Tuning a nanobody against the protease Prp

Our target is the ribosomal processing cysteine protease Prp from Oscillospiraceae.

Target sequence: MIQCRFLVDSENACCVGIEFSGHAGGEKGTDIVCAAVSSAVYLTANAVTDVLFVKADITAEDGYLRLQIPVADEPKCRPFFRALEVHIQNLREEYPKSINMSNKEV

Starting nanobody, numbered sequentially along the chain: EVQLVESGGGLVQTGDSLRLSCAASGSTSGLFVMAWFRQAPGKQRELVARVFLNGDKKYADFAKVRFTISRDTAKQTVYLQMSSLRPEDTAVYYCAVLEFTTQYWGQGTQVTVSS

Predicted complex (target, then binder):
Amino acid sequence: MIQCRFLVDSENACCVGIEFSGHAGGEKGTDIVCAAVSSAVYLTANAVTDVLFVKADITAEDGYLRLQIPVADEPKCRPFFRALEVHIQNLREEYPKSINMSNKEV
Amino acid sequence: EVQLVESGGGLVQTGDSLRLSCAASGSTSGLFVMAWFRQAPGKQRELVARVFLNGDKKYADFAKVRFTISRDTAKQTVYLQMSSLRPEDTAVYYCAVLEFTTQYWGQGTQVTVSS
């Protein structure tokens, strides 16, 4: 099960990051779902850091990525986080047993 | 798309109580956080209180004693019980909710506390 978490700043109730973890499960062909989610997550991270030049806190390991932005930068990152949400939601509709979406307070 | 309908505002006297309601519709998931903000004339919008899906609550310092936030998850509705109202509580009160990356805002309801 791939876990896609949108990080929430409790003071402002807004999305200040993303966290991707896990694997698509044990079935053959689920690696393509993991690759699709991972590619979208890295696109979003690169947009935040290399297009918007936001100084984000990033942790990346095999099968894991976490990105958190300063709350002041949320307005300019919001379109990219929203685009990721829409994309992952569409993938989840096709692969509902492989992808979970949720929020996590930070 | 989430839509919010606020109610319960009005004109009251110092010391009165008032209960605000906000009903959400159109959510494709459980709303992770539901909140009340307020904006007085000439001031920035400020958090009053928020409640998470798991029931955890947080209040601004000015609200800790006099206000109570609650939610009904089945109805997707958040409430703000305000007591011992003061003229400085006069503001437009906004309901806000978060679904994944997007905040949704209500139109606001006016609360006016006369001395």

The structures are computed, not measured, so take every binding effect as a prediction.

Here's my read on the first trial, L98N with F100G: probably a large loss in affinity. In the parent, our best design so far, CDR3's Leu98 rests on the target's Val8, Ala13 and Cys14. Its Phe100 lies against Phe6, Glu85, Met101 and Ser102, with a backbone hydrogen bond to Asn103. The variant cannot be placed reliably, plausibly because so much nonpolar surface is gone.

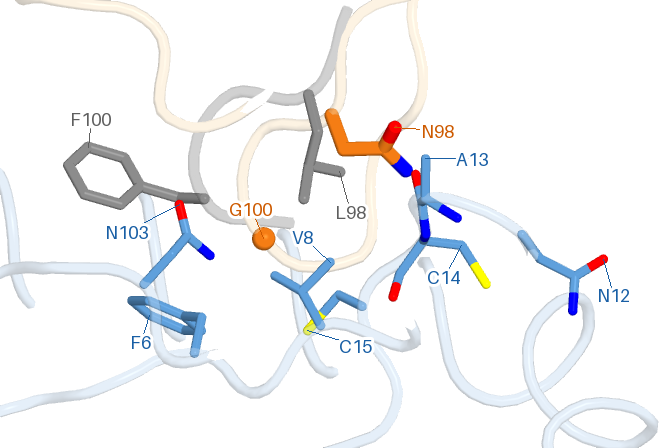
L98N and F100G on the parent's pose near target Phe6, Val8 and Ala13, with old side chains gray, new ones orange and target residues blue. Dashes in these pictures mark polar contacts in a single prediction; only those that persist from model to model count as bonds in the text.

Basically, E99L pushes predicted binding sharply downward. The binder's Glu99 only grazes the target's Glu85, yet with leucine no dependable complex emerges. The contacts don't explain this; perhaps glutamate supports the loop's shape.

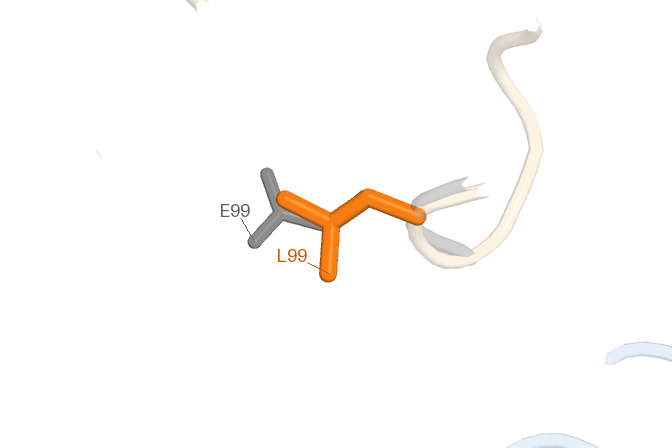
E99L, with no target residue close enough to draw.

With F52Y and T101G, expected affinity falls steeply. In the parent, CDR2's Phe52 leans on the target's Glu105, while Thr101 sits against Phe6, Cys15 and Phe81 and hydrogen-bonds to Glu85. The variant's position is uncertain. Glycine may empty that niche and loosen the loop, but the tyrosine could share the blame.

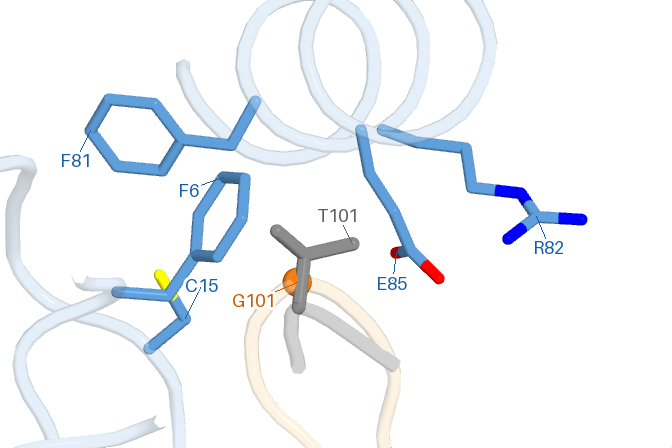
T101G on the parent's pose, beside target Phe6, Cys15, Phe81 and Glu85.

For T102S, the model gives impaired binding. Threonine and serine alike only brush the target's Arg82 and Glu85, so the contacts don't say why dropping a methyl group costs anything. We keep the parent.

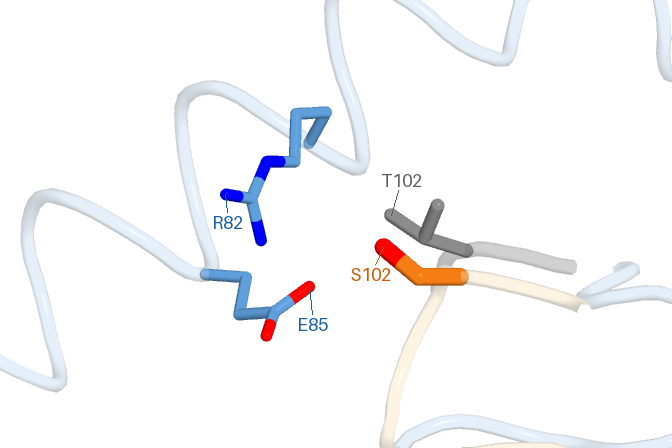
T102S beside target Arg82 and Glu85.

R50K with F100Q lands in the badly compromised class for predicted affinity. The parent's Arg50 touches the target's Ser10 and forms a salt bridge with Glu105. Lysine keeps that charge, whereas glutamine replaces the Phe100 ring with a polar amide. No convincing pose remains; I suspect the ring, though the mutations aren't separated.

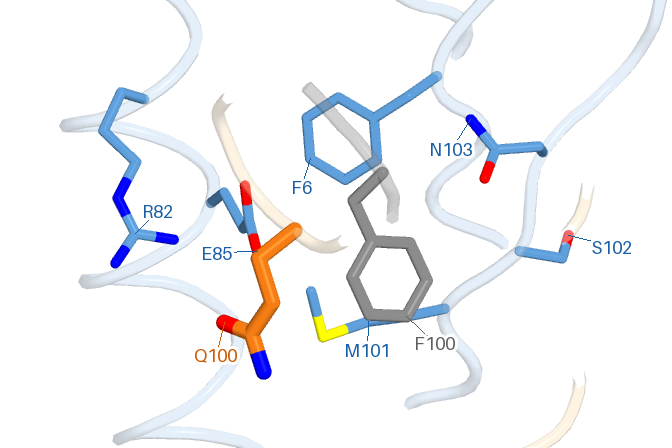
F100Q on the parent's pose, near target Phe6, Glu85 and Met101.

The binder with F100A and T101I is a far weaker predicted hit than the parent. Alanine strips away the ring beside the target's Phe6 and Met101. Isoleucine adds bulk by Cys15 and Phe81 and removes the hydroxyl that bonds to Glu85. Either might explain why the model cannot settle on a pose.

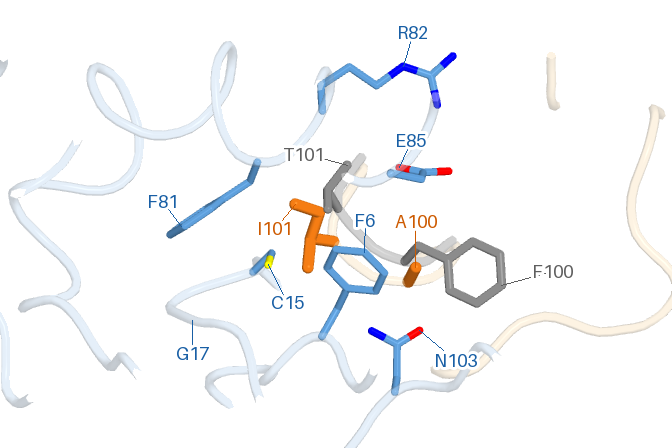
F100A and T101I on the parent's pose, near target Phe6, Cys15, Phe81 and Glu85.

My read on L98V with T101A: probably a gain in affinity. Val98 retains contact with the target's Ala13 but leaves Val8 and Cys14. Ala101 still nestles against Phe6, Cys15 and Phe81 and keeps the backbone bond to Glu85. Its side-chain bond is gone, but the binder's Thr102 now engages Glu85 through both backbone and side chain. The smaller residues may let the loop reseat. This becomes the parent.

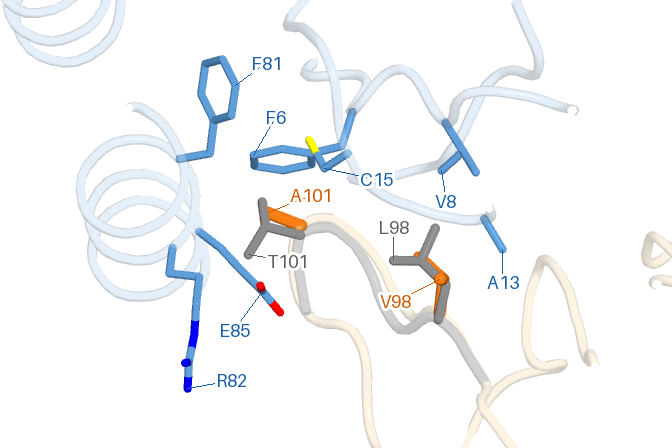
L98V and T101A near target Phe6, Ala13, Phe81 and Glu85.

K58R with A101V drives predicted binding a long way down, leaving no trustworthy pose. The parent's Lys58 pairs with the target's Glu11, as arginine could in principle. Branched valine may crowd the niche at Phe6 and Phe81, although the original threonine fitted there, so size alone is an incomplete answer.

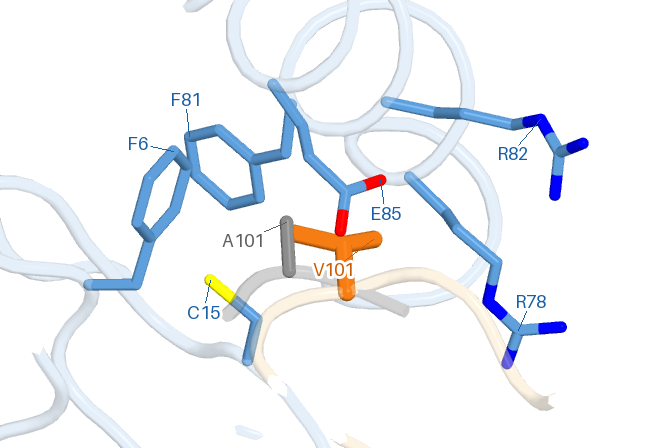
A101V beside target Phe6, Cys15 and Phe81.

With E99K, the modelled affinity falls. Both side chains merely skim the target's Glu85 and Asn103, so reversing the charge earns no salt bridge. Elsewhere, the binder's Lys58 loses Glu11 and Ala101 loses its packing against Glu85, suggesting an indirect effect.

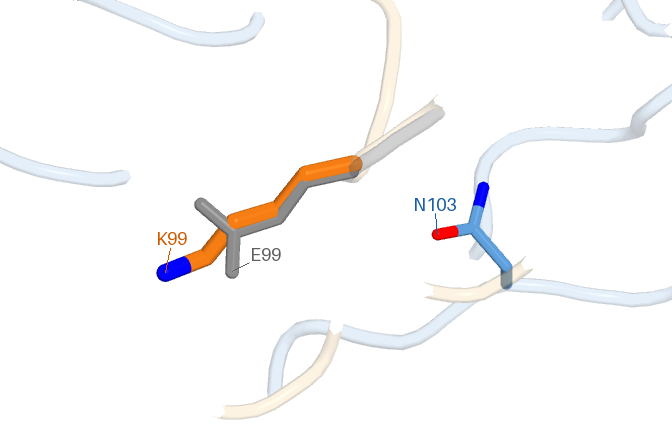
E99K near target Asn103.

For F32N with V98L, the model reports essentially unaltered binding. In CDR1, Phe32 covers the target's Val8, Asn103, Lys104 and Glu105, while asparagine reaches only Asn103. Leucine at 98 regains Val8 and Cys14, so loss and gain may cancel. The parent stays.

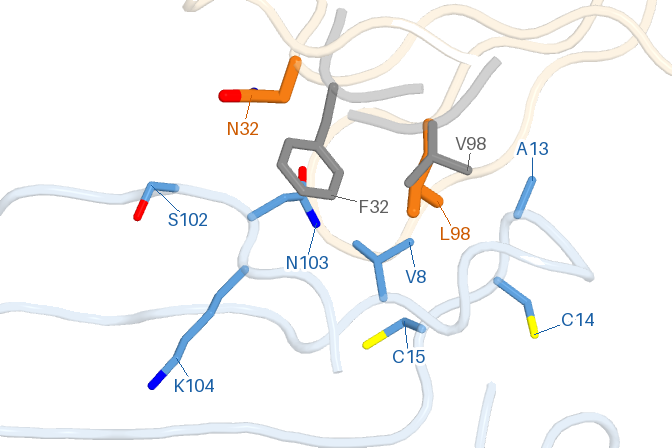
F32N and V98L near target Val8, Ala13, Cys14 and Asn103.

T102S, now on the parent carrying Val98 and Ala101, classes as greatly improved in predicted affinity. Serine keeps threonine's backbone and side-chain bonds to the target's Glu85. Farther away, the binder's Arg50 gains a hydrogen bond to Ser10 and a salt bridge to Glu11, while Lys58 switches from Glu11 to Glu105. This same mutation hurt earlier, when position 102 made no such bonds, so its value seems to depend on how the loop sits. We carry it forward.

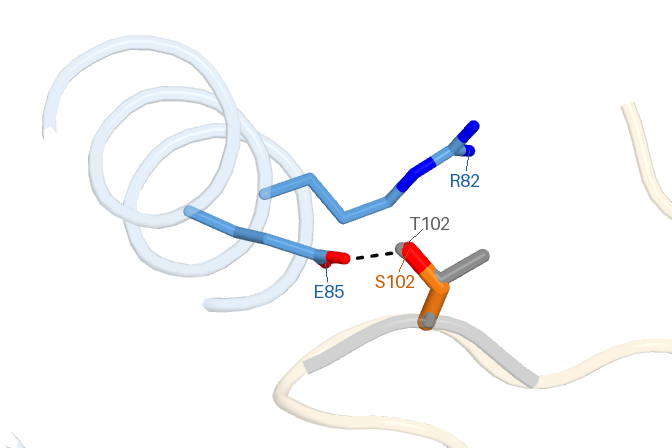
T102S with target Arg82 and Glu85.

The binder with S29E and Q103A is a stronger predicted hit than its parent. CDR1's Ser29 has no lasting contact, whereas glutamate forms a salt bridge with the target's Arg92. Ala103 gives up glutamine's hydrogen bond to Glu74 and only grazes Ala13. The new charge pair is the tempting explanation, but it isn't tested alone. Both mutations join the parent.

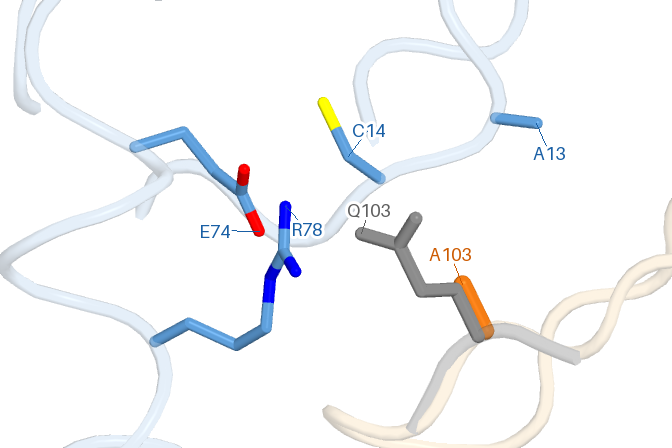
Q103A near target Ala13, Cys14 and Glu74.

I read L53V with F100Y as probably making no real difference to affinity. Binder position 53 stays clear of the target. Tyr100 preserves phenylalanine's contacts and adds a hydrogen bond to the target's Arg92, without evident benefit. We keep the parent.

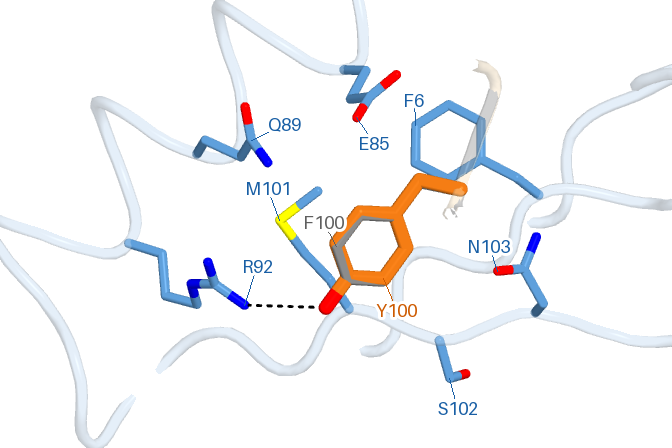
F100Y among target Phe6, Glu85, Arg92 and Met101.

Basically, K57T with F100Y moves predicted binding nowhere, and the parent stands. Neither residue at binder position 57 holds a steady contact. Tyr100 again sits as phenylalanine does, this time without the bond to the target's Arg92, suggesting that the ring matters and the hydroxyl is optional.

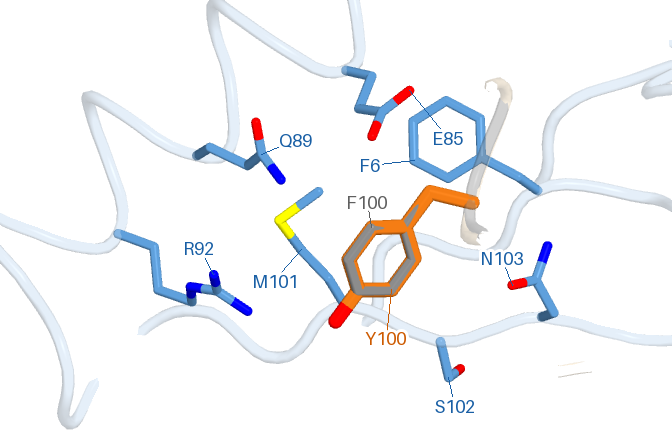
F100Y near target Phe6, Arg92, Met101 and Asn103.

With E99N and A103I, expected affinity drops sharply. Asn99 only brushes the target's Glu85, and Ile103 loses alanine's faint touch on Ala13. Meanwhile the binder's Phe32 leaves Lys104 and Glu105, and framework Phe37 leaves Glu11. Again, a trial that replaces Glu99 seems to disturb distant contacts, though isoleucine may contribute.

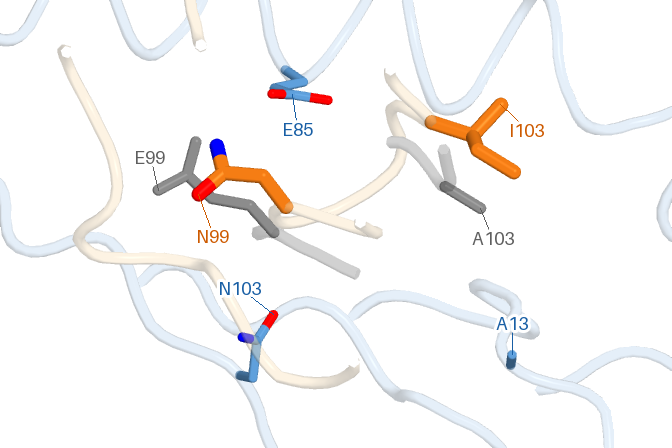
E99N and A103I near target Ala13, Glu85 and Asn103.

The model's answer for V33H with F100D is severely impaired binding, with no credible placement. The parent's Val33 lightly touches the target's Val8 and Ser10, where histidine may be too bulky. Aspartate removes the ring at 100 and would put a negative charge near the target's Glu85, a likely repulsion.

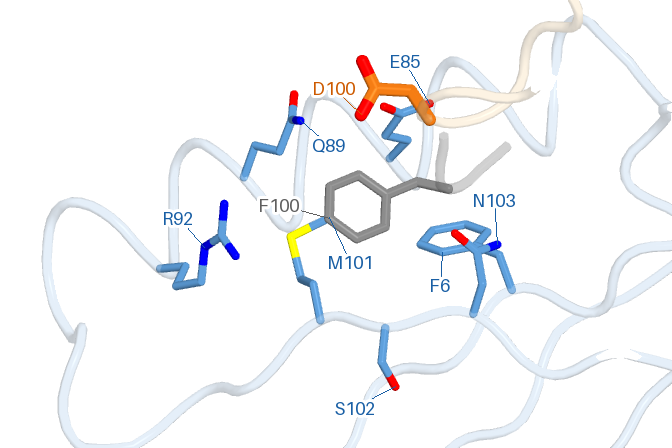
F100D on the parent's pose, near target Phe6, Glu85 and Met101.

R50H with F52N falls in the unaltered class for predicted affinity. His50 still touches the target's Ser10 and trades arginine's salt bridge to Glu11 for a hydrogen bond. Asn52 replaces ring packing on Ser10 and Glu105 with a hydrogen bond to Glu105, while the binder's Lys58 loses its bridge. This polar loop apparently accepts different partners. The parent stays.

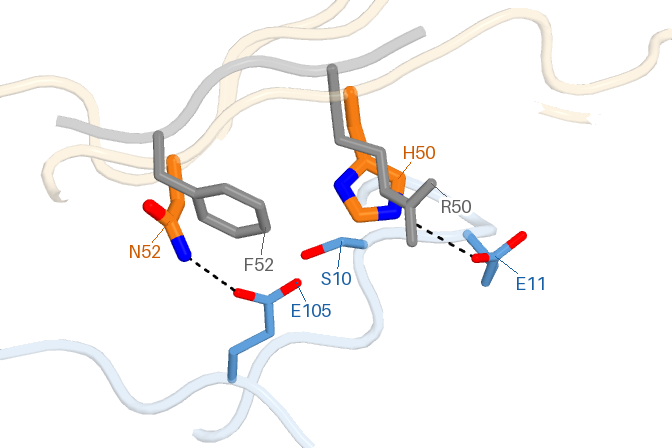
R50H and F52N with target Ser10, Glu11 and Glu105.

The binder with F52L and S102I is a weaker predicted hit than the parent. Leu52 keeps the target's Glu105 but loses Ser10. Ile102 leans on Arg82 and forfeits both the backbone and side-chain bonds to Glu85, and the salt bridges from the binder's Arg50 and Lys58 disappear. The missing hydroxyl is a plausible cause, though not an isolated one.

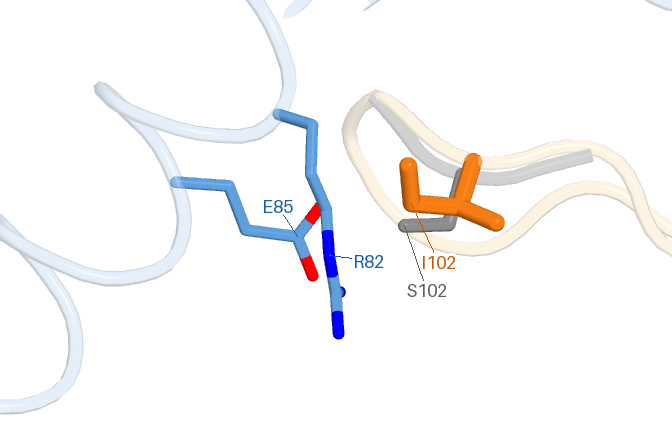
S102I beside target Arg82 and Glu85.

The best design overall carries S29E, L98V, T101A, T102S and Q103A. It is predicted to bind far better than the start, with a confidently modelled interface.

Final sequence: EVQLVESGGGLVQTGDSLRLSCAASGSTEGLFVMAWFRQAPGKQRELVARVFLNGDKKYADFAKVRFTISRDTAKQTVYLQMSSLRPEDTAVYYCAVVEFASAYWGQGTQVTVSS

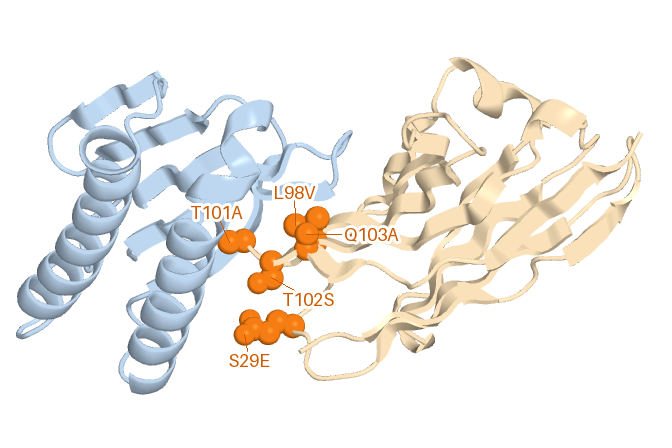
The final complex, with the target pale blue, the binder pale orange and side chains that differ from the start as orange spheres.

So what does this target want? The predictions favor a CDR3 set against its strand residues Phe6, Cys15 and Met101 and its helix residues Phe81 and Glu85. That means an aromatic ring at binder position 100, either phenylalanine or tyrosine, a small alanine at 101 and, in that setting, serine at 102 bonding to Glu85. A nonpolar valine or leucine at 98 covers the target's Val8 and Ala13.

Around that core, the favored design pairs Glu29 with the target's Arg92, keeps Ala103 small and lays Phe32 over the strand ending at Glu105. Arg50, Phe52 and Lys58 meet the target's Ser10, Glu11 and Glu105, although histidine at 50 with asparagine at 52 does about as well.

The predictions argue against replacing the binder's Glu99, however little it touches. They also caution against losing the ring at 100, putting glycine, valine or isoleucine at 101, or dropping the hydroxyl at 102, bearing in mind that each of those comes paired with another mutation.